# A nanobody against a transposon reverse transcriptase

The binder covers one face of a helix, together with neighbouring strands and loops, in a sequence from the RNA-directed DNA polymerase of transposon BS in Paramuricea clavata. This surface mixes aromatic, aliphatic and charged side chains. Every structure and binding outcome discussed here is computed, not measured.

Target: MLHINETRLSGNIDDGFVNINGYDIFRADRNREGGGVALYVKTAINAYSRTDLIPDGLEAICLEIRKNRSKPFFVITWYRPPNSLVEIFDKFEILIRNLEAEDKEYQIVGI

Starting nanobody: QVQLVESGGGSVQAGGSLRLSCAASGSSFRIKSVGWYRQAPGKQRELVAAIIGRDFTLYADFVKGRFTISRDNAKNTVYLQMNSLKPEDTAVYYCKALVSSIGNPRDFGDYWGQGTQVTVSS

Co-folded model of the target and the binder:
Amino acid sequence: MLHINETRLSGNIDDGFVNINGYDIFRADRNREGGGVALYVKTAINAYSRTDLIPDGLEAICLEIRKNRSKPFFVITWYRPPNSLVEIFDKFEILIRNLEAEDKEYQIVGI
Amino acid sequence: QVQLVESGGGSVQAGGSLRLSCAASGSSFRIKSVGWYRQAPGKQRELVAAIIGRDFTLYADFVKGRFTISRDNAKNTVYLQMNSLKPEDTAVYYCKALVSSIGNPRDFGDYWGQGTQVTVSS
């Protein structure tokens, strides 16, 4: 089972201050002054960050999950900001275009 | 090409319910996302709800749990179940779909339906 924990971290806080044994941390910080999301994923889960697929302005974390004997798949975790819903949806449609080019399964999860 | 047809609009008393359908037809396509928009006279078009990929959904804050978007892939149809309708929900409702071609998943198209009128009487 994939164990993903969400937390809010300032971009000023280094990964070393928030490490949890047995977990890898993945961050999508808003800026150096604060804000953003972080995920903790069990190290046994072979996860790779794919920030290249996330369009600018979408506060999301895209992980490529690699499992034995199966095609890799993506899990996208997203934090909803107070922004306009139309703007958010437009960004998600850009993300969809990027993900489809990878020809892999994907799942989007909201916080 | 892909064609979108909205249905299920009409007149209803406040507190009532309607179910809108957005049926997609054509050959060799897959729906990647659908947004339901609405536009009342003299107002800007606004996004009401969206379904992205298999089952990820977004709702406007004014929906407040009253509406539910869903899809039936066997029928290539996306629904908007609208409950507890209010006079301010009166508008023309449009669906917009992002689709990809089967066999060429990088070939995308954006399509709009012609709209369906929803009228909520007090």
């Amino acid at each position: 089972m994939l164990h993903i924990n969400e937390t809010r971290l300032s971009g000023n806080i280094d990964d070393g201050f928030v490490n949890i044994n047995g977990y890898d941390i993945f961050r999508a910080d808003r800026n150096r002054e604060g804000g953003g999301v972080a995920l903790y994923v069990k190290t046994a889960i072979n996860a790779y960050s794919r920030t290249d697929l996330i369009p600018d302005g979408l506060e999301a974390i895209c992980l490529e999950i690699r499992k034995n004997r199966s095609k890799p798949f993506f899990v996208i975790t997203w934090y909803r900001p107070p922004n306009s819903l139309v703007e958010i949806f437009d960004k998600f449609e850009i993300l969809i275009r990027n993900l489809e080019a990878e020809d892999k399964e994907y799942q989007i999860v909201g916080i | 090409q892909v064609q979108l047809v909205e249905s299920g609009g009409g007149s209803v008393q406040a507190g009532g319910s309607l179910r809108l359908s957005c049926a997609a037809s054509g050959s060799s396509f897959r729906i990647k996302s659908v947004g339901w928009y609405r536009q009342a006279p003299g107002k800007q078009r606004e996004l009401v709800a969206a379904i992205i990929g298999r089952d990820f959904t977004l709702y406007a804050d004014f929906v407040k749990g009253r509406f539910t978007i869903s899809r039936d892939n066997a029928k290539n149809t996306v629904y908007l179940q609208m409950n507890s309708l209010k006079p301010e929900d009166t508008a023309v409702y449009y669906c917009k779909a992002l689709v990809s071609s089967i066999g060429n998943p990088r070939d995308f198209g954006d399509y709009w339906g012609q709209g369906t009128q929803v009228t909520v009487s007090s």

Numbering runs sequentially along each chain, not by an antibody scheme. Substitutions are always in the binder, and each design is built on and compared with the running best, initially the starting nanobody.

## The helix face

Problem: Assess whether I52D/F108S damages predicted binding.

Solution: It does, severely. In the start, CDR2's I52 rests against target F89, F92 and I96, while CDR3's F108 lies on target R97 and E100. The variant cannot be placed reliably, so its contacts are unknown. Burying a carboxylate among hydrophobic residues is probably costly, as is giving up a ring.

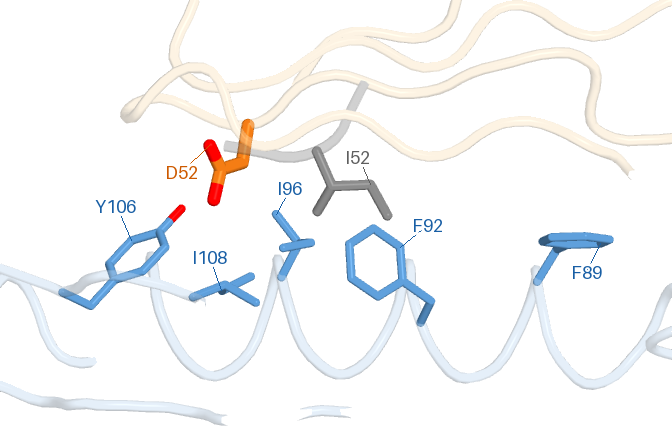
I52D beside target F89, F92 and I96, with the old side chain gray, the new one orange and target residues blue. In every panel, a dashed line is a polar contact in that particular model; a bond that most other predictions lack is treated as absent in the text.

Problem: Might you tell me whether I52Q/K96Y makes a weaker predicted binder?

Solution: Yes, a weaker one. Q52 reaches the same three target residues as isoleucine, but brings a polar amide to them. In CDR3, Y96 touches target F89 and replaces lysine's salt bridge to target E93 with a hydrogen bond. Binder S33 loses its contacts with both. Either substitution could be responsible.

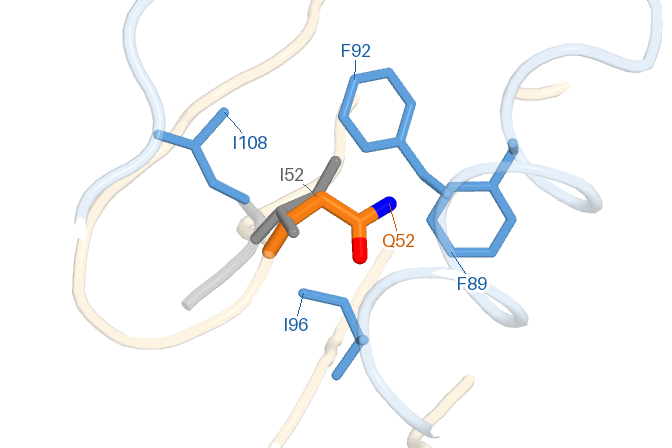
I52Q with target F89, F92 and I96.

Problem: Is G35S/F108Y predicted to be the better binder?

Solution: No, it is predicted worse. In CDR1, S35 presses on target F89, which glycine only grazes. Y108 hydrogen-bonds to the target backbone at E100 and A101 but leaves R97. Binder S33 again loses F89 and E93, and K32 loses I96, so the new contacts seem to come at the expense of existing ones.

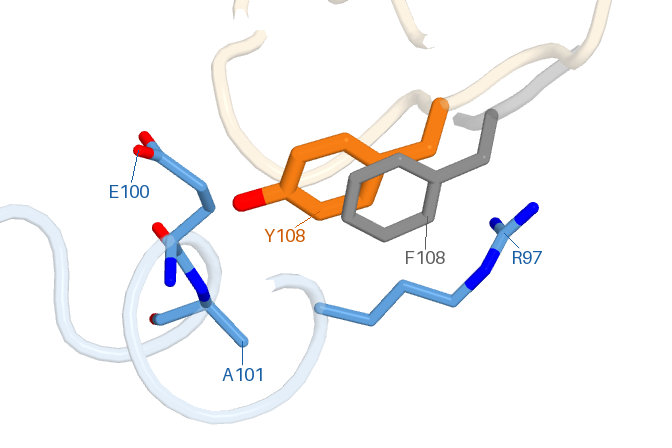
F108Y with target R97, E100 and A101.

## From target W78 across to the helix

Problem: Assess whether R54K/L58W harms modelled binding.

Solution: It does; modelled binding suffers. In CDR2, R54 hardly reaches target Q107, and lysine finds no lasting partner. L58 nestles among target W78, L85 and F92, whereas tryptophan keeps W78 but trades the others for R80 and S84. Binder S33 and Y37 also lose target F89. The indole may be too large for leucine's niche.

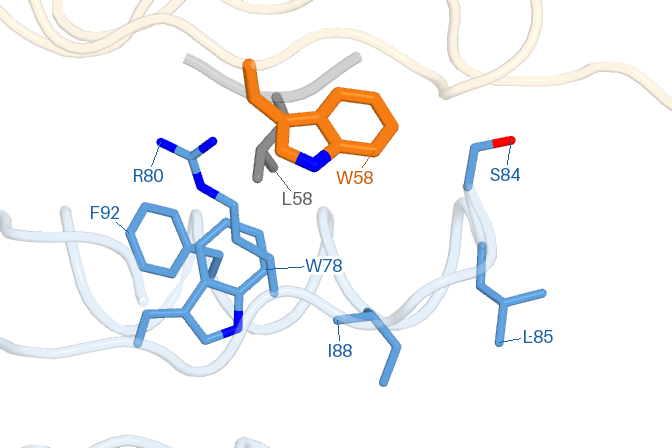
L58W among target W78, R80, S84, L85 and F92.

Problem: Could you say whether S33Y/F108N is expected to weaken binding?

Solution: Yes, greatly. Y33 keeps serine's hydrogen bond to target E93 but not its contact with F89, and N108 merely brushes R97 where phenylalanine covers R97 and E100. The binder shifts, gaining hydrogen bonds while framework Y37 and L47 come off target F89 and L85. The hydrogen bonds apparently cannot repay the lost packing.

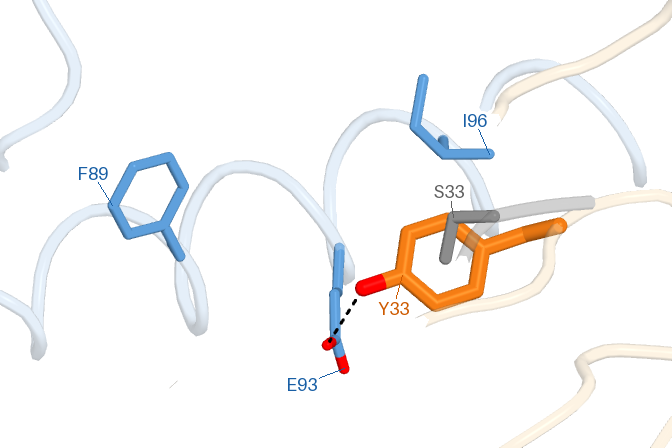
S33Y with target F89, E93 and I96.

Problem: Is R54I/L58E the better predicted binder?

Solution: No, it is predicted far worse. I54 has no stable contact. E58 retains target W78 and forms a salt bridge with R80, but abandons L85 and F92, and binder K64 now sits near the like-charged R80. An ion pair seems a poor exchange for leucine's hydrophobic fit.

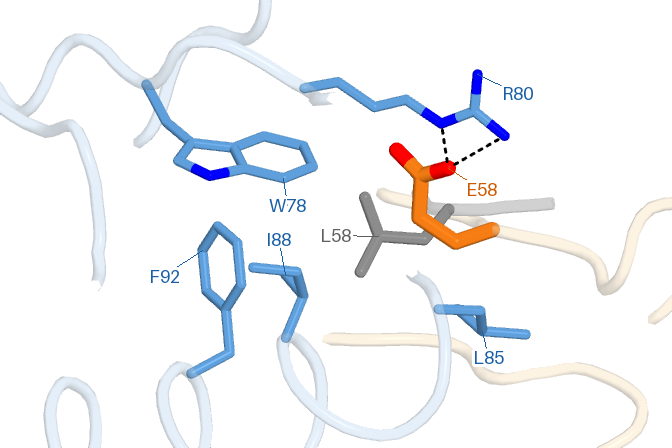
L58E with target W78, R80, L85 and F92.

Problem: Assess whether G53Q/F108Y damages computed binding.

Solution: It doesn't; computed binding is stable. CDR2's Q53 leans on target Y106, which glycine only skims, and Y108 preserves phenylalanine's contacts. Binder L58 gains target F89, while K32 and L98 lose I96 and D110 loses its salt bridge to R97. Gains and losses may cancel, and the start remains the running best.

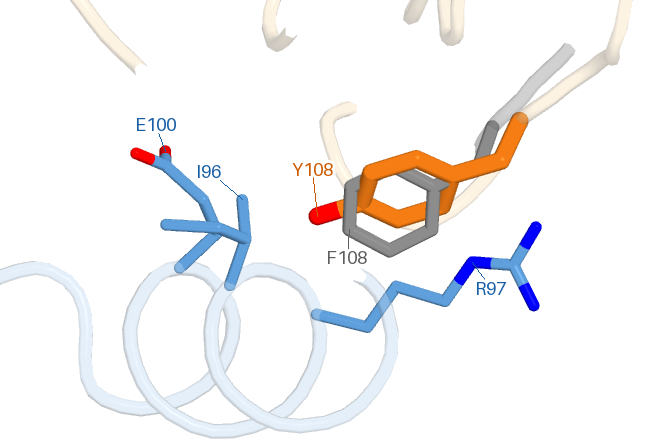
F108Y with target I96, R97 and E100.

Problem: I wonder, does S33Y/L58D make a weaker predicted binder?

Solution: Yes, much weaker. No dependable binding arrangement emerges, so only the old contacts can guide us. Aspartate puts a short, charged group where leucine meets target W78, L85 and F92, while tyrosine adds bulk where serine meets F89 and E93. Both are plausible culprits.

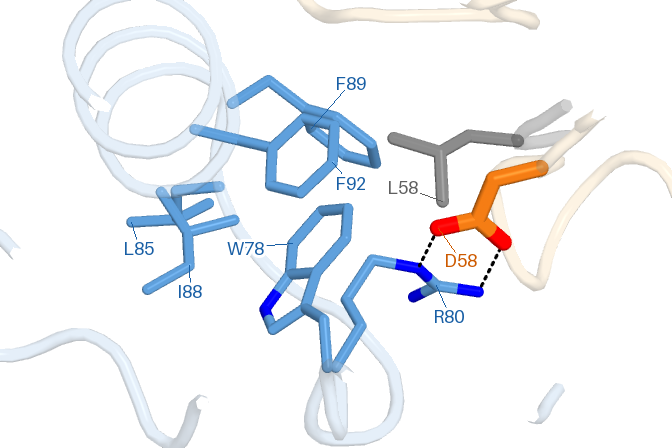
L58D with target W78, R80, L85 and F92.

## CDR3 and the charged side of the helix

Problem: Is R106Q/D110V predicted to be the better binder?

Solution: Yes, predicted better, and it becomes the running best. Q106 still touches target A101, without arginine's backbone hydrogen bond. D110 pairs with target R97 but also lies near the acidic E93; valine gives up both the attraction and the repulsion. Binder K96 gains a salt bridge to target D90, while S33 loses its hydrogen bond to E93. Removing an acid from this acidic neighbourhood may help, though this pair alone cannot show it.

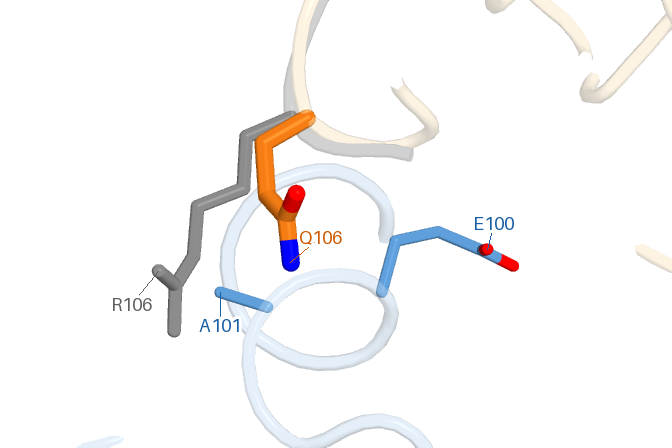
R106Q beside target E100 and A101.

Problem: Assess whether A50W/V110Y hurts predicted binding.

Solution: It does; predicted binding suffers. CDR2's A50 sits against target F89, but tryptophan meets F92 and E93 instead. Y110 lies on target E93 and R97, where valine scarcely reaches R97. The binder moves, with S33 and Y37 leaving F89 and L47 leaving L85. The larger rings probably force a different seating.

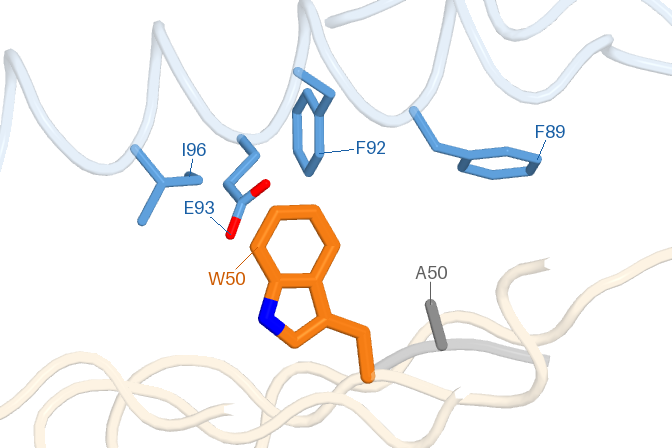
A50W with target F89, F92 and E93.

Problem: Might you tell me whether K96R/F108Y is modelled as a weaker binder?

Solution: Yes, weaker. R96 keeps both of lysine's salt bridges, to target D90 and E93, and Y108 keeps R97 but loses E100. These small differences do not clearly explain the drop.

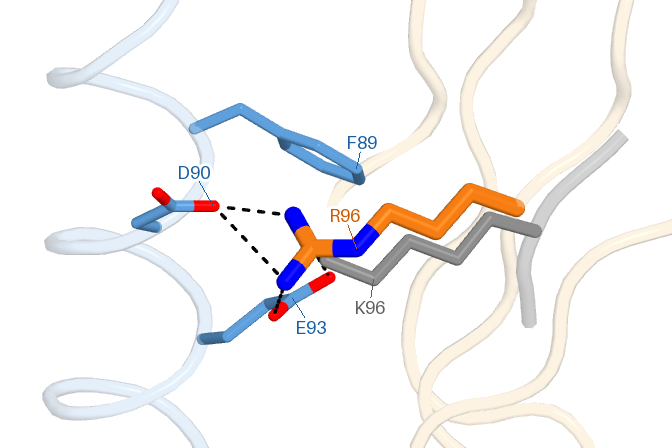
K96R with target F89, D90 and E93.

## The aromatic patch

Problem: Is G35M/A50L the better binder in the predictions?

Solution: No, it is predicted worse. Both original residues lie by target F89, yet M35 reaches to F92 and E93, and L50 finds no consistent contact. Binder I52 gains target Y106 and I108, but S33 and Y37 lose F89 and L47 loses L85. This echoes the A50W design and suggests little spare room around F89.

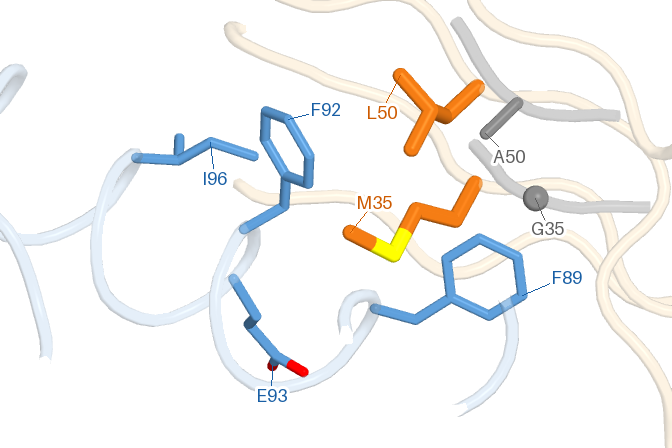
G35M/A50L with target F89, F92, E93 and I96.

Problem: Assess whether G53F/F56V damages modelled binding.

Solution: It does; modelled binding declines. In CDR2, F56 spans target W78, F92, I108, V109 and G110, of which valine keeps only W78. F53 gains F92, I96, Y106 and I108, far more than glycine touches. However, binder Y59 and D61 lose their backbone hydrogen bond and salt bridge to target R80, and K96 loses D90. The ring at 53 seems unable to replace the one at 56.

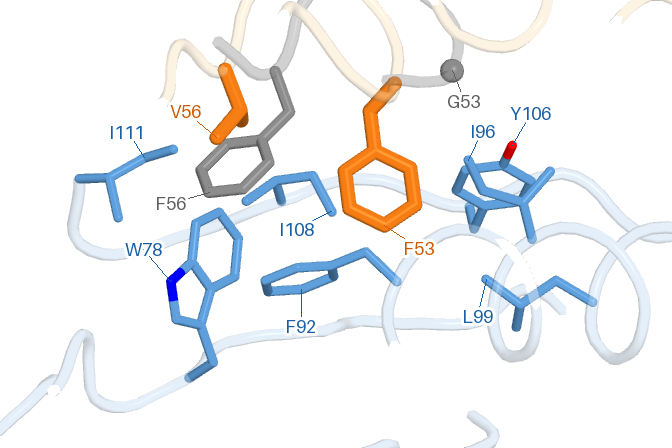
G53F/F56V with target W78, F92, I96, Y106 and I108.

Problem: Could you say whether L58K/L98F gives a weaker predicted binder?

Solution: Yes, far weaker, with no trustworthy placement on the target. In the running best, L58 contacts target W78 and F92, and CDR3's L98 contacts E93 and I96. Lysine would bring positive charge into a hydrophobic niche near target R80, and phenylalanine might crowd the helix.

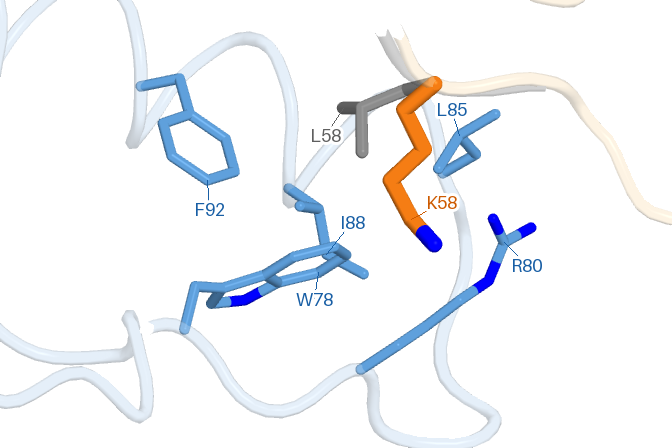
L58K, laid onto the earlier design's pose, with target W78, R80, L85 and F92.

## The rim around target E100

Problem: Is V34M/Q106D predicted to bind better?

Solution: No, it is predicted comparable, and is not carried forward. CDR1's position 34 only grazes target F89 with either side chain. D106 loosens glutamine's contact with target A101 and just brushes E100. Both positions appear peripheral.

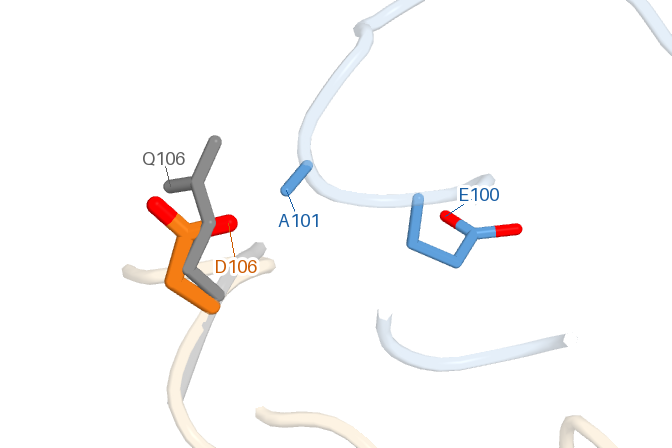
Q106D beside target E100 and A101.

Problem: Assess whether S33A/P105R harms predicted binding.

Solution: It doesn't; predicted binding improves, giving a new running best. A33 stays on target F89, shedding a hydroxyl that no longer bonds to E93. In CDR3, proline has no regular partner, whereas R105 forms salt bridges with target E100 and D103. Binder L47 loses target L85, and I52 loses F89. Both substitutions suit their surroundings chemically, and either could contribute.

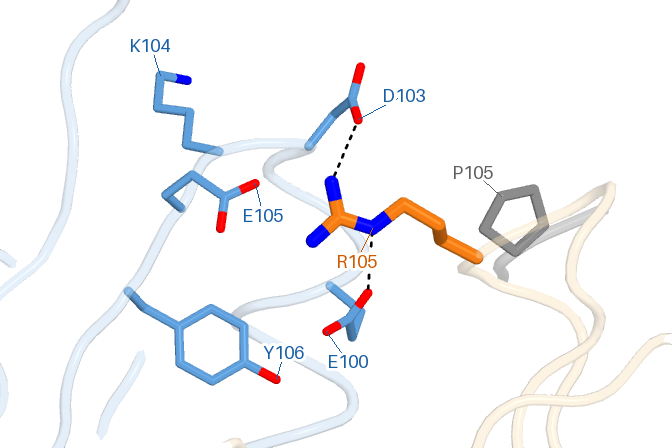
P105R with target E100 and D103.

Problem: I wonder, is R105P/Q106R expected to be a weaker binder?

Solution: Not weaker, just equivalent, so the running best stands. P105 gives up both salt bridges, while R106 regains the backbone hydrogen bond to target A101. Either that compensates or the bridges matter little. This design differs from the start only by S33A/D110V, which suggests that those two together supply much of the predicted gain.

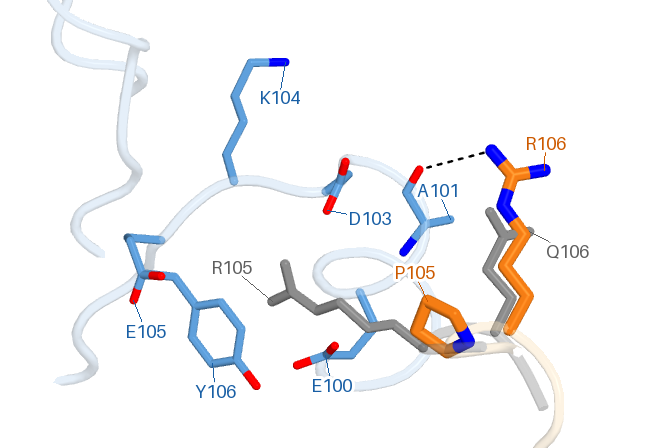
R105P/Q106R with target E100, A101 and D103.

Problem: Is K32L/Q106R the better predicted binder?

Solution: No, it is predicted comparable, and is not kept. CDR1's L32 preserves lysine's packing on target I96 and E100 but loses the salt bridge, and binder R30 pairs with E100 instead. R106 makes no lasting contact, unlike glutamine on target A101. The rim seems to accept alternative charge partners.

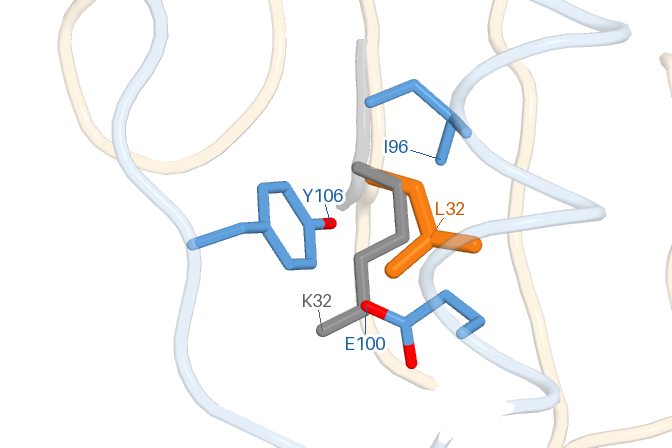
K32L with target I96, E100 and Y106.

## The whole interface

The best design overall carries S33A/P105R/R106Q/D110V. It is predicted to bind far better than the start, with a confidently modelled interface.

Final nanobody: QVQLVESGGGSVQAGGSLRLSCAASGSSFRIKAVGWYRQAPGKQRELVAAIIGRDFTLYADFVKGRFTISRDNAKNTVYLQMNSLKPEDTAVYYCKALVSSIGNRQDFGVYWGQGTQVTVSS

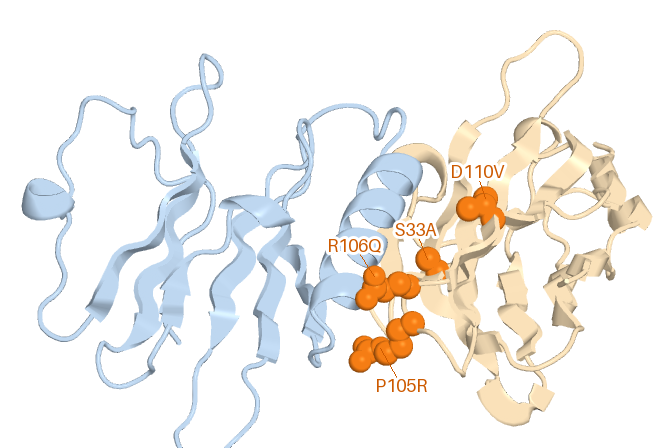
The final complex, with the target pale blue, the binder pale orange and side chains that differ from the start as orange spheres.

Because substitutions come in pairs, preferences at single positions remain inferences. The predictions favor a hydrophobic CDR2 core, with binder I52, F56 and L58 covering target W78, F92, I96 and I108. Every design that alters one of those three fares worse, most severely those placing a charge at 52 or 58. Around target F89 they favor small side chains: binder A33, G35 and A50.

Beside this core, the favored design holds target R80 with binder Y59 and D61, pairs binder K96 with target D90 and E93, and lays L98 and F108 along the helix. Neutral valine serves at 110, and positions 32, 105 and 106 allow some variety, with a basic residue usually near target E100. Above all, the predictions favor avoiding charge in the hydrophobic patch and bulk that unseats the binder from target F89.